Shaping a nanobody against a DUF4286 family protein

The starting design was a nanobody that sat across the helices and strands of its target, a DUF4286 family protein from Bacteroidota.

Target sequence: MYIYNVTINIDETIHQEWLVWIENHIREMLATGRFLSARLIQVLVEEETGGVTYSIQYTADSRKSF

Starting nanobody: QVQLVESGGGSVQAGGSLRLSCAASGSTVSNLILGWYRQAPGKQRELVAAIFNDGRTHYADFVKGRFTISRDNAKNTVYLQMNSLKPEDTAVYYCKAYDHSALGSPGRGDYWGQGTQVTVSS

Modelled complex:
Amino acid sequence: MYIYNVTINIDETIHQEWLVWIENHIREMLATGRFLSARLIQVLVEEETGGVTYSIQYTADSRKSF
Amino acid sequence: QVQLVESGGGSVQAGGSLRLSCAASGSTVSNLILGWYRQAPGKQRELVAAIFNDGRTHYADFVKGRFTISRDNAKNTVYLQMNSLKPEDTAVYYCKAYDHSALGSPGRGDYWGQGTQVTVSS
Repeated sequence: MYIYNVTINIDETIHQEWLVWIENHIREMLATGRFLSARLIQVLVEEETGGVTYSIQYTADSRKSF
Repeated sequence: QVQLVESGGGSVQAGGSLRLSCAASGSTVSNLILGWYRQAPGKQRELVAAIFNDGRTHYADFVKGRFTISRDNAKNTVYLQMNSLKPEDTAVYYCKAYDHSALGSPGRGDYWGQGTQVTVSS
């Protein structure tokens, strides 16, 4: 089992728009059949640029599913 | 990995216009969310405008219709058209990319350019 992670810092002013966008993006990624599941996790850190940091994680049973 | 190169900055009188360019490599801009940020001396970096891969745009309140973000997929480039410039727009402008599909490279999916200086004199 493999976990693919992308960590992204999102500016506060586009945060809510991005949440709508990322929900759809995750749905599209799962619809490819390459991944078993996905998680959207807020990372509780303060970054120099401000904003909100998220980790987007996908599980897969093979690297070649990717 | 995404690389971003900004250009088009410079000095201009208040009321003038500039067009900033952000050329991307390592991914196509049609797969990215891209934003323009700015940082004035002694201030925090702040979002100016963003364009989502589906074409939706967002502008900071201070833009007030003066700036337009756009994307040219054929040139793999994002633009910021800045009109009616004011001295308070003086800053270094940075391009930022958000690559949500970089799943073969664990770690950060956001990338910054080097910045381009914009100076607006009264």

The nanobody's CDR1 and CDR2 met the helix carrying target W21, while CDR3 ran along target T7 to N9 and reached into neighbouring hydrophobic patches. Numbering is sequential along each chain, not by an antibody scheme. Nothing here was measured; every structure and outcome is a prediction. Each candidate made swaps in the template, the best nanobody up to that point.

1. The first candidate combined N53Y, H58R and D110E. N53 had hydrogen-bonded to target W21, H58 had met target T13, I14 and E17, and D110 had contacted target I8 and N9. Against the template, the trio was predicted to leave a far poorer binder. No reliable pose emerged, so no single swap could be blamed.

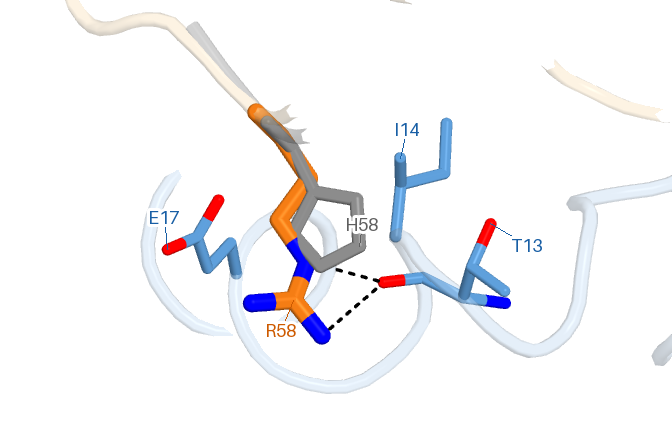
H58R beside target T13, I14 and E17, with the old side chain gray, the new one orange and target residues blue. Only one of the repeated predictions is pictured each time, with dashes for its possible hydrogen bonds; the text goes by what most predictions agree on, which may be fewer bonds.

2. P106G replaced a CDR3 proline that had no lasting contact with the target. With it introduced, modelled binding improved greatly, and this became the template. G106 only grazed target N5, but binder L103 now packed against that residue too. A more flexible backbone may have let the loop settle.

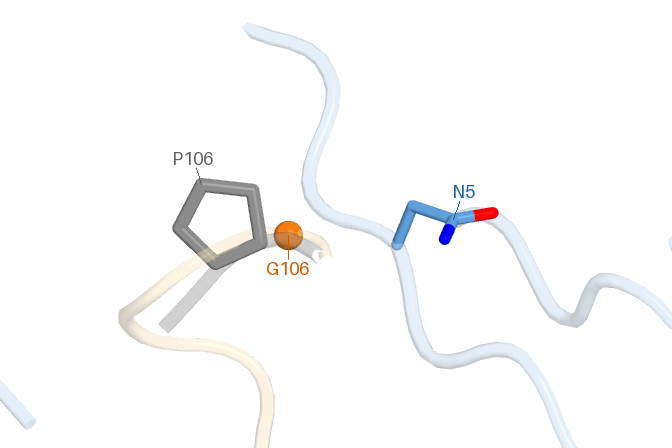
P106G beside target N5.

3. I33L changed a CDR1 residue resting on target W21. The prediction was that it weakened binding sharply. Leucine left W21 and merely brushed target I10 and W18, while binder L103 lost target N5. Branching close to the backbone probably suited this spot better.

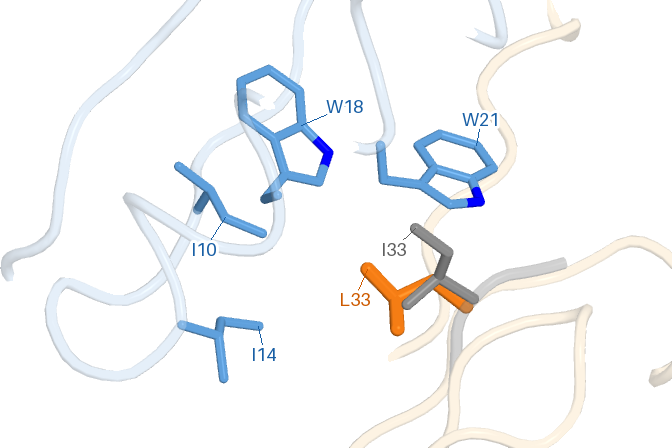
I33L among target I10, I14, W18 and W21.

4. L103I and G109S came together in CDR3. L103 had nestled among target Y4, N5, V6, Y58 and F66, and G109 had shared a backbone hydrogen bond with target T7. For this variant, the interface was predicted to bind worse. S109 kept that bond, but I103 traded target Y4 and N5 for M29 and F35, and binder Y98 and H100 came off target I8, suggesting a shifted loop.

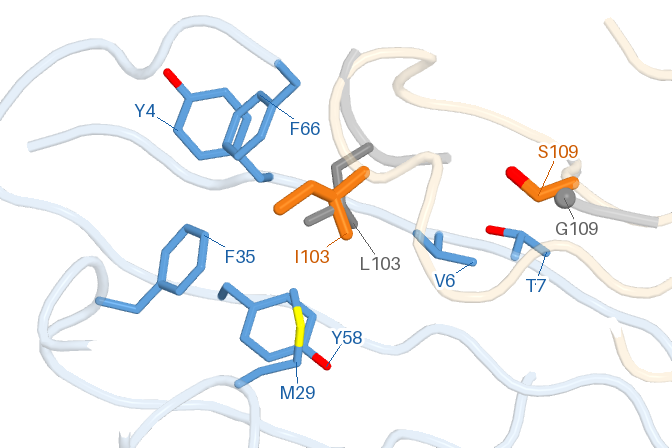
L103I and G109S with target Y4, V6, T7, M29, F35, Y58 and F66.

5. Next came N53S, R56T and R108Q. N53 had bonded to target W21, R56 had skimmed target E17 and W21, and R108 had lain on target T7 and formed a salt bridge with target E47. The computed outcome was a large loss of binding. S53 kept its hydrogen bond but not its packing, neutral Q108 lost the bridge, and binder L103 lost some packing. Any of these could have mattered.

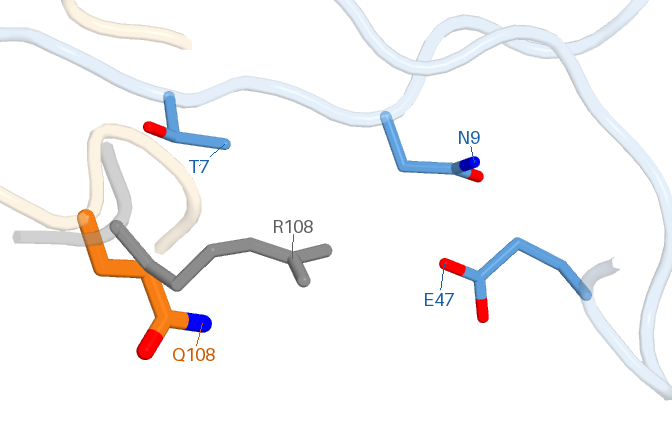
R108Q near target T7, N9 and E47.

6. F52T replaced the CDR2 ring lying against target E17, W18 and W21. It was predicted to make a much poorer binder than the template. No dependable pose was found; threonine was presumably too small to cover the tryptophans.

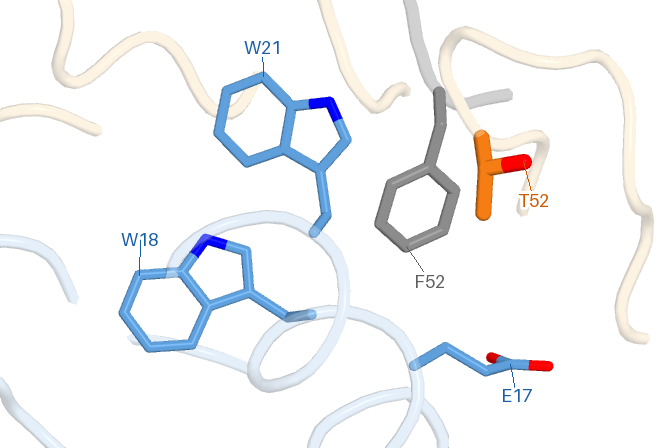
F52T facing target E17, W18 and W21.

7. Y98L and G104D altered CDR3, where Y98 had leaned on target I8 and I10, and G104 had just reached target F66. With both introduced, predicted binding improved, and the pair was carried forward. L98 retained I8, D104 had no steady partner, and binder K96 gained a hydrogen bond to target N9. That bond may have helped, but neither swap was tested alone.

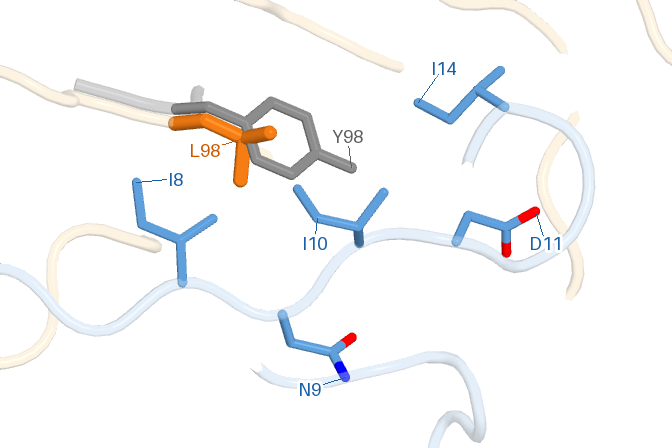
Y98L near target I8, N9 and I10.

8. F52N was paired with D99Y. F52 had covered the target helix, while D99 in CDR3 had lightly touched target V6 and I8. The expectation was much weaker binding. The pose was uncertain, though the result fitted the earlier cost of removing the F52 ring.

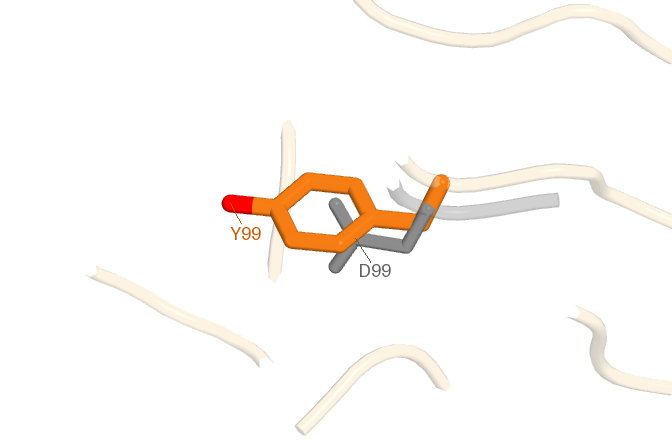
D99Y, with no target residue close enough to draw.

9. S101D changed a CDR3 serine with no steady target partner. For this variant, the modelled interface bound about the same, and the template stayed. D101 hydrogen-bonded to target H25, perhaps only repaying the cost of taking water from a charged group.

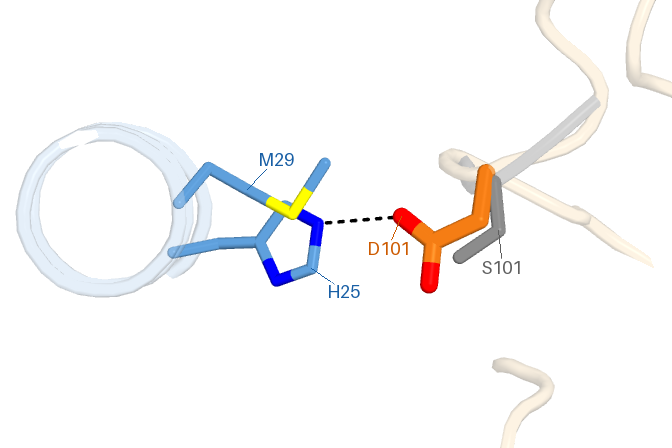
S101D beside target H25 and M29.

10. I33K, F52N and H100R changed residues surrounding target W21; H100, in CDR3, had also met target I8, W18, I22 and H25. The predicted outcome was a severe loss of binding. No convincing pose remained. Long, charged side chains and a missing ring plausibly suited this hydrophobic surface poorly.

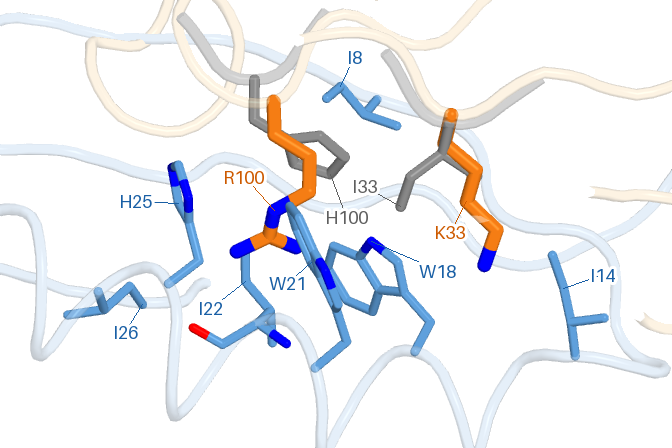
H100R and I33K, laid onto the earlier design's pose, near target I8, W18, W21 and H25.

11. D54N, S101D and S105L followed. D54 in CDR2 had grazed target W21, and neither serine had held a contact. Against the template, the binder was predicted to be essentially unchanged, and the swaps were not kept. D101 again bonded to target H25 and binder L103 regained target F66, but N54 and L105 stayed peripheral.

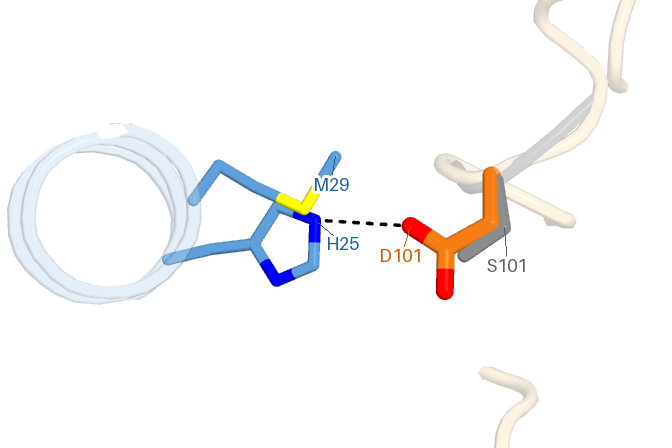
S101D with target H25 and M29.

12. L98D, G109S and D110S changed the residues holding target I8, T7 and N9, respectively. With these introduced, computed binding weakened greatly. D98 still lay against I8, but the backbone bonds from binder positions 107 and 109 to T7 disappeared, as did the bond from position 110 to N9. The loop had probably loosened from the strand.

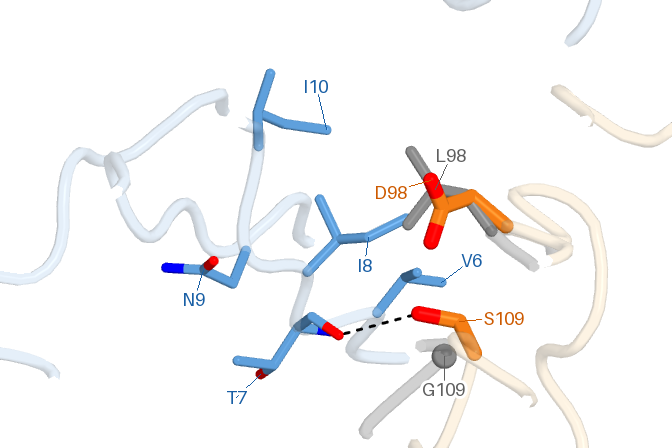
G109S and L98D along target V6 to I10.

13. N53T joined D54N and S101D. N53 had packed against and bonded to target W21, D54 had brushed it, and S101 had lacked a partner. The prediction was stronger binding, and this became the template. T53 preserved both interactions, N54 made no steady contact, D101 bonded to target H25, and binder F52 and L103 added target I14 and F66, respectively. Threonine may have steadied CDR2, but it was never tested alone, so the credit stayed with the set.

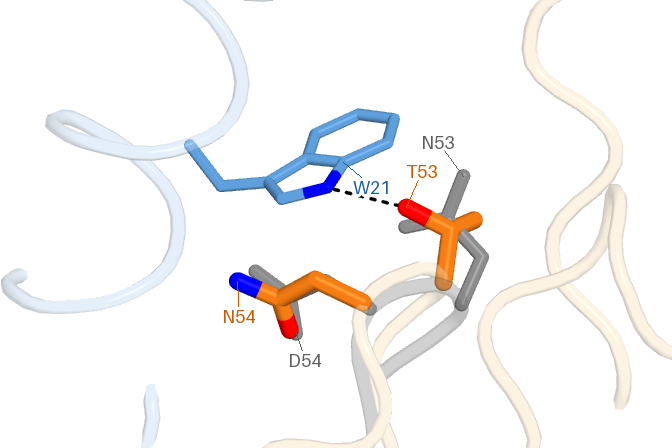
N53T and D54N beside target W21.

14. L103G removed the side chain seated among target Y4, N5, V6, Y58 and F66. This variant was predicted to bind far worse. Glycine held no contact and the nanobody changed pose, suggesting that leucine had been a hydrophobic anchor.

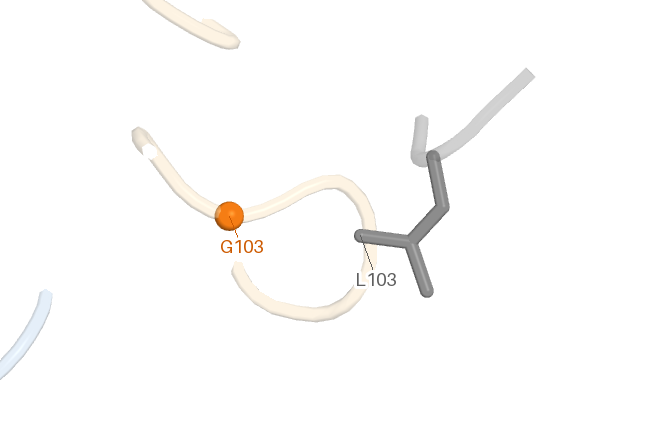
L103G, with the old binder laid onto the new pose and no target residue close enough to draw.

15. D104Y replaced an aspartate that by now rested against target F66. The modelled outcome was a large loss of binding. The nanobody could not be placed reliably, so crowding by the bigger ring was only a possible explanation.

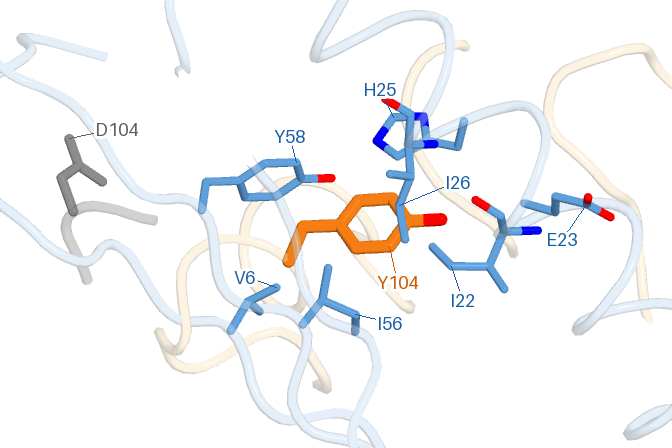
D104Y, laid onto the earlier design's pose, near target V6, I22, H25, I26 and Y58.

16. R108Y came with D110E. R108 had bridged to target E47, while D110 had bonded to the target N9 backbone, close to the like charge of E47. The pair was predicted to leave a far poorer binder than the template. Y108 stayed on target T7 but offered E47 only a hydrogen bond, and E110 scarcely reached N9. Losing either the charge pairing or the shorter acid's fit may have been costly.

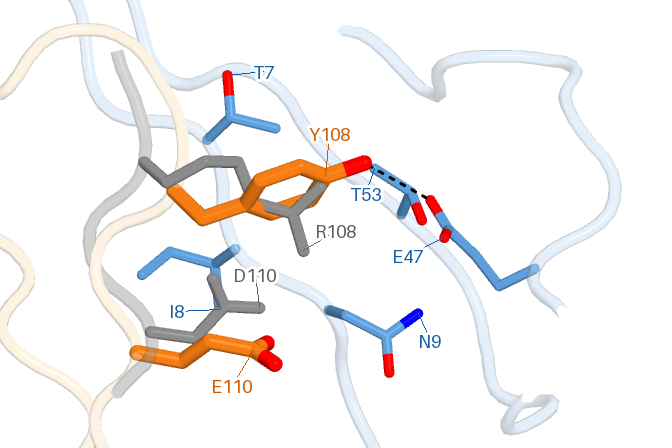
R108Y and D110E with target T7, I8, N9 and E47.

17. I33V and G107Y changed a residue packed against target W21 and a glycine bonded to the target T7 backbone. With both introduced, predicted binding fell steeply. Both interactions survived, although binder A50 lost target I14. The contacts did not explain so large a drop.

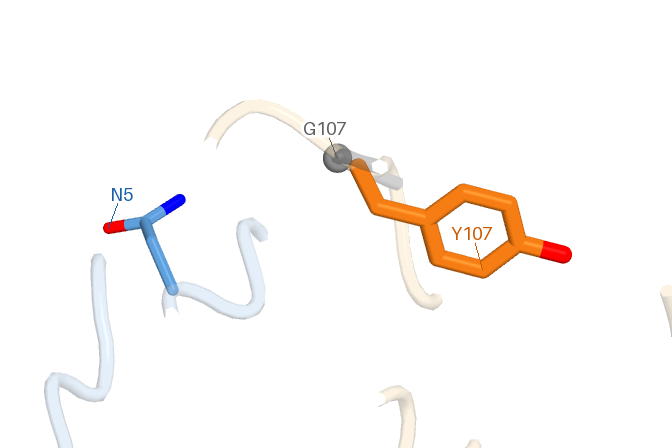
G107Y beside target N5.

18. R56T, D101R and G106P were tried together. R56 had by now formed a salt bridge with target E17, D101 had bonded to target H25, and G106 had no steady partner. The prediction was much weaker binding. The pose changed, T56 met target I14, and neither R101 nor P106 held a contact. Lost polar pairings and a stiffer loop could both have contributed.

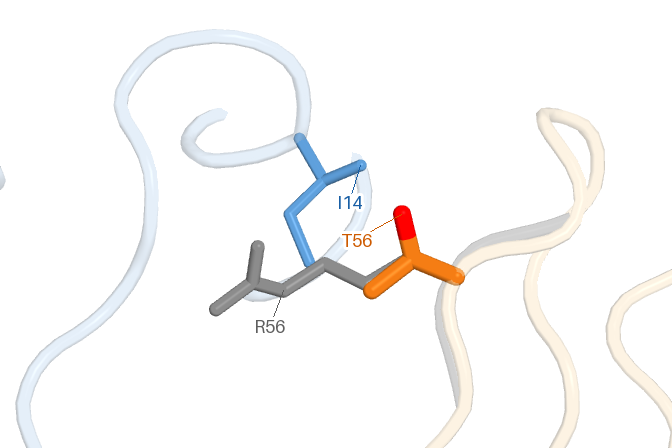
R56T near target I14, with the old binder laid onto the new pose.

19. R108K and G109T changed neighbours on target T7, with R108 also paired to target E47. For this variant, the computed interface bound far worse. Lysine kept the salt bridge and T109 added a bond to T7, yet binder G107 lost its own, and binder A50 and L103 lost packing. Small local changes may have displaced the surrounding interface.

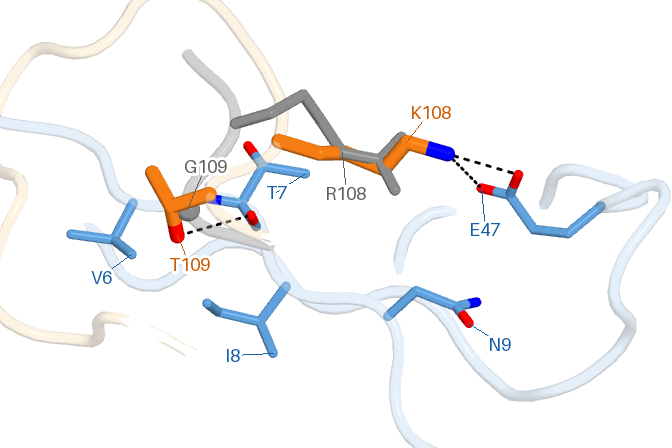
G109T and R108K with target V6 to N9 and E47.

The best design overall was candidate 13, predicted to bind far better than the start, with a confidently modelled interface. It carried N53T, D54N, Y98L, S101D, G104D and P106G.

Final nanobody: QVQLVESGGGSVQAGGSLRLSCAASGSTVSNLILGWYRQAPGKQRELVAAIFTNGRTHYADFVKGRFTISRDNAKNTVYLQMNSLKPEDTAVYYCKALDHDALDSGGRGDYWGQGTQVTVSS

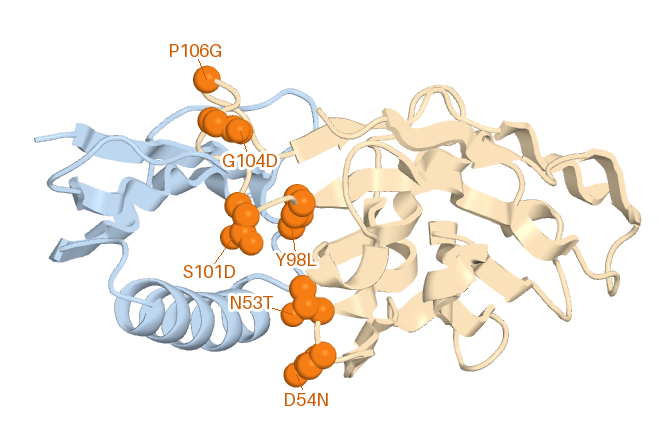
The final complex, with the target pale blue, the binder pale orange and side chains that differ from the start as orange spheres.

So what did this target want? Around target W18 and W21, the predictions favored the binder's aromatic F52 and branched I33, alongside H100 and a small hydrogen-bonding residue, T53. Against target Y4, V6, Y58 and F66, they favored leucine at binder position 103. Along the target strand, they favored a flexible G106, with G107 and G109 pairing backbones with target T7, hydrophobic L98 on target I8, K96 and D110 holding target N9, and positive R108 facing target E47. Most of those strand preferences rested on contacts or combined swaps, and so were less certain.

The predictions argued against shrinking binder F52 or L103, or placing leucine at 33, tyrosine at 104 or proline at 106. They also gave little reward to an extra hydrogen bond by itself, favoring designs that kept the hydrophobic anchors and backbone pairing together.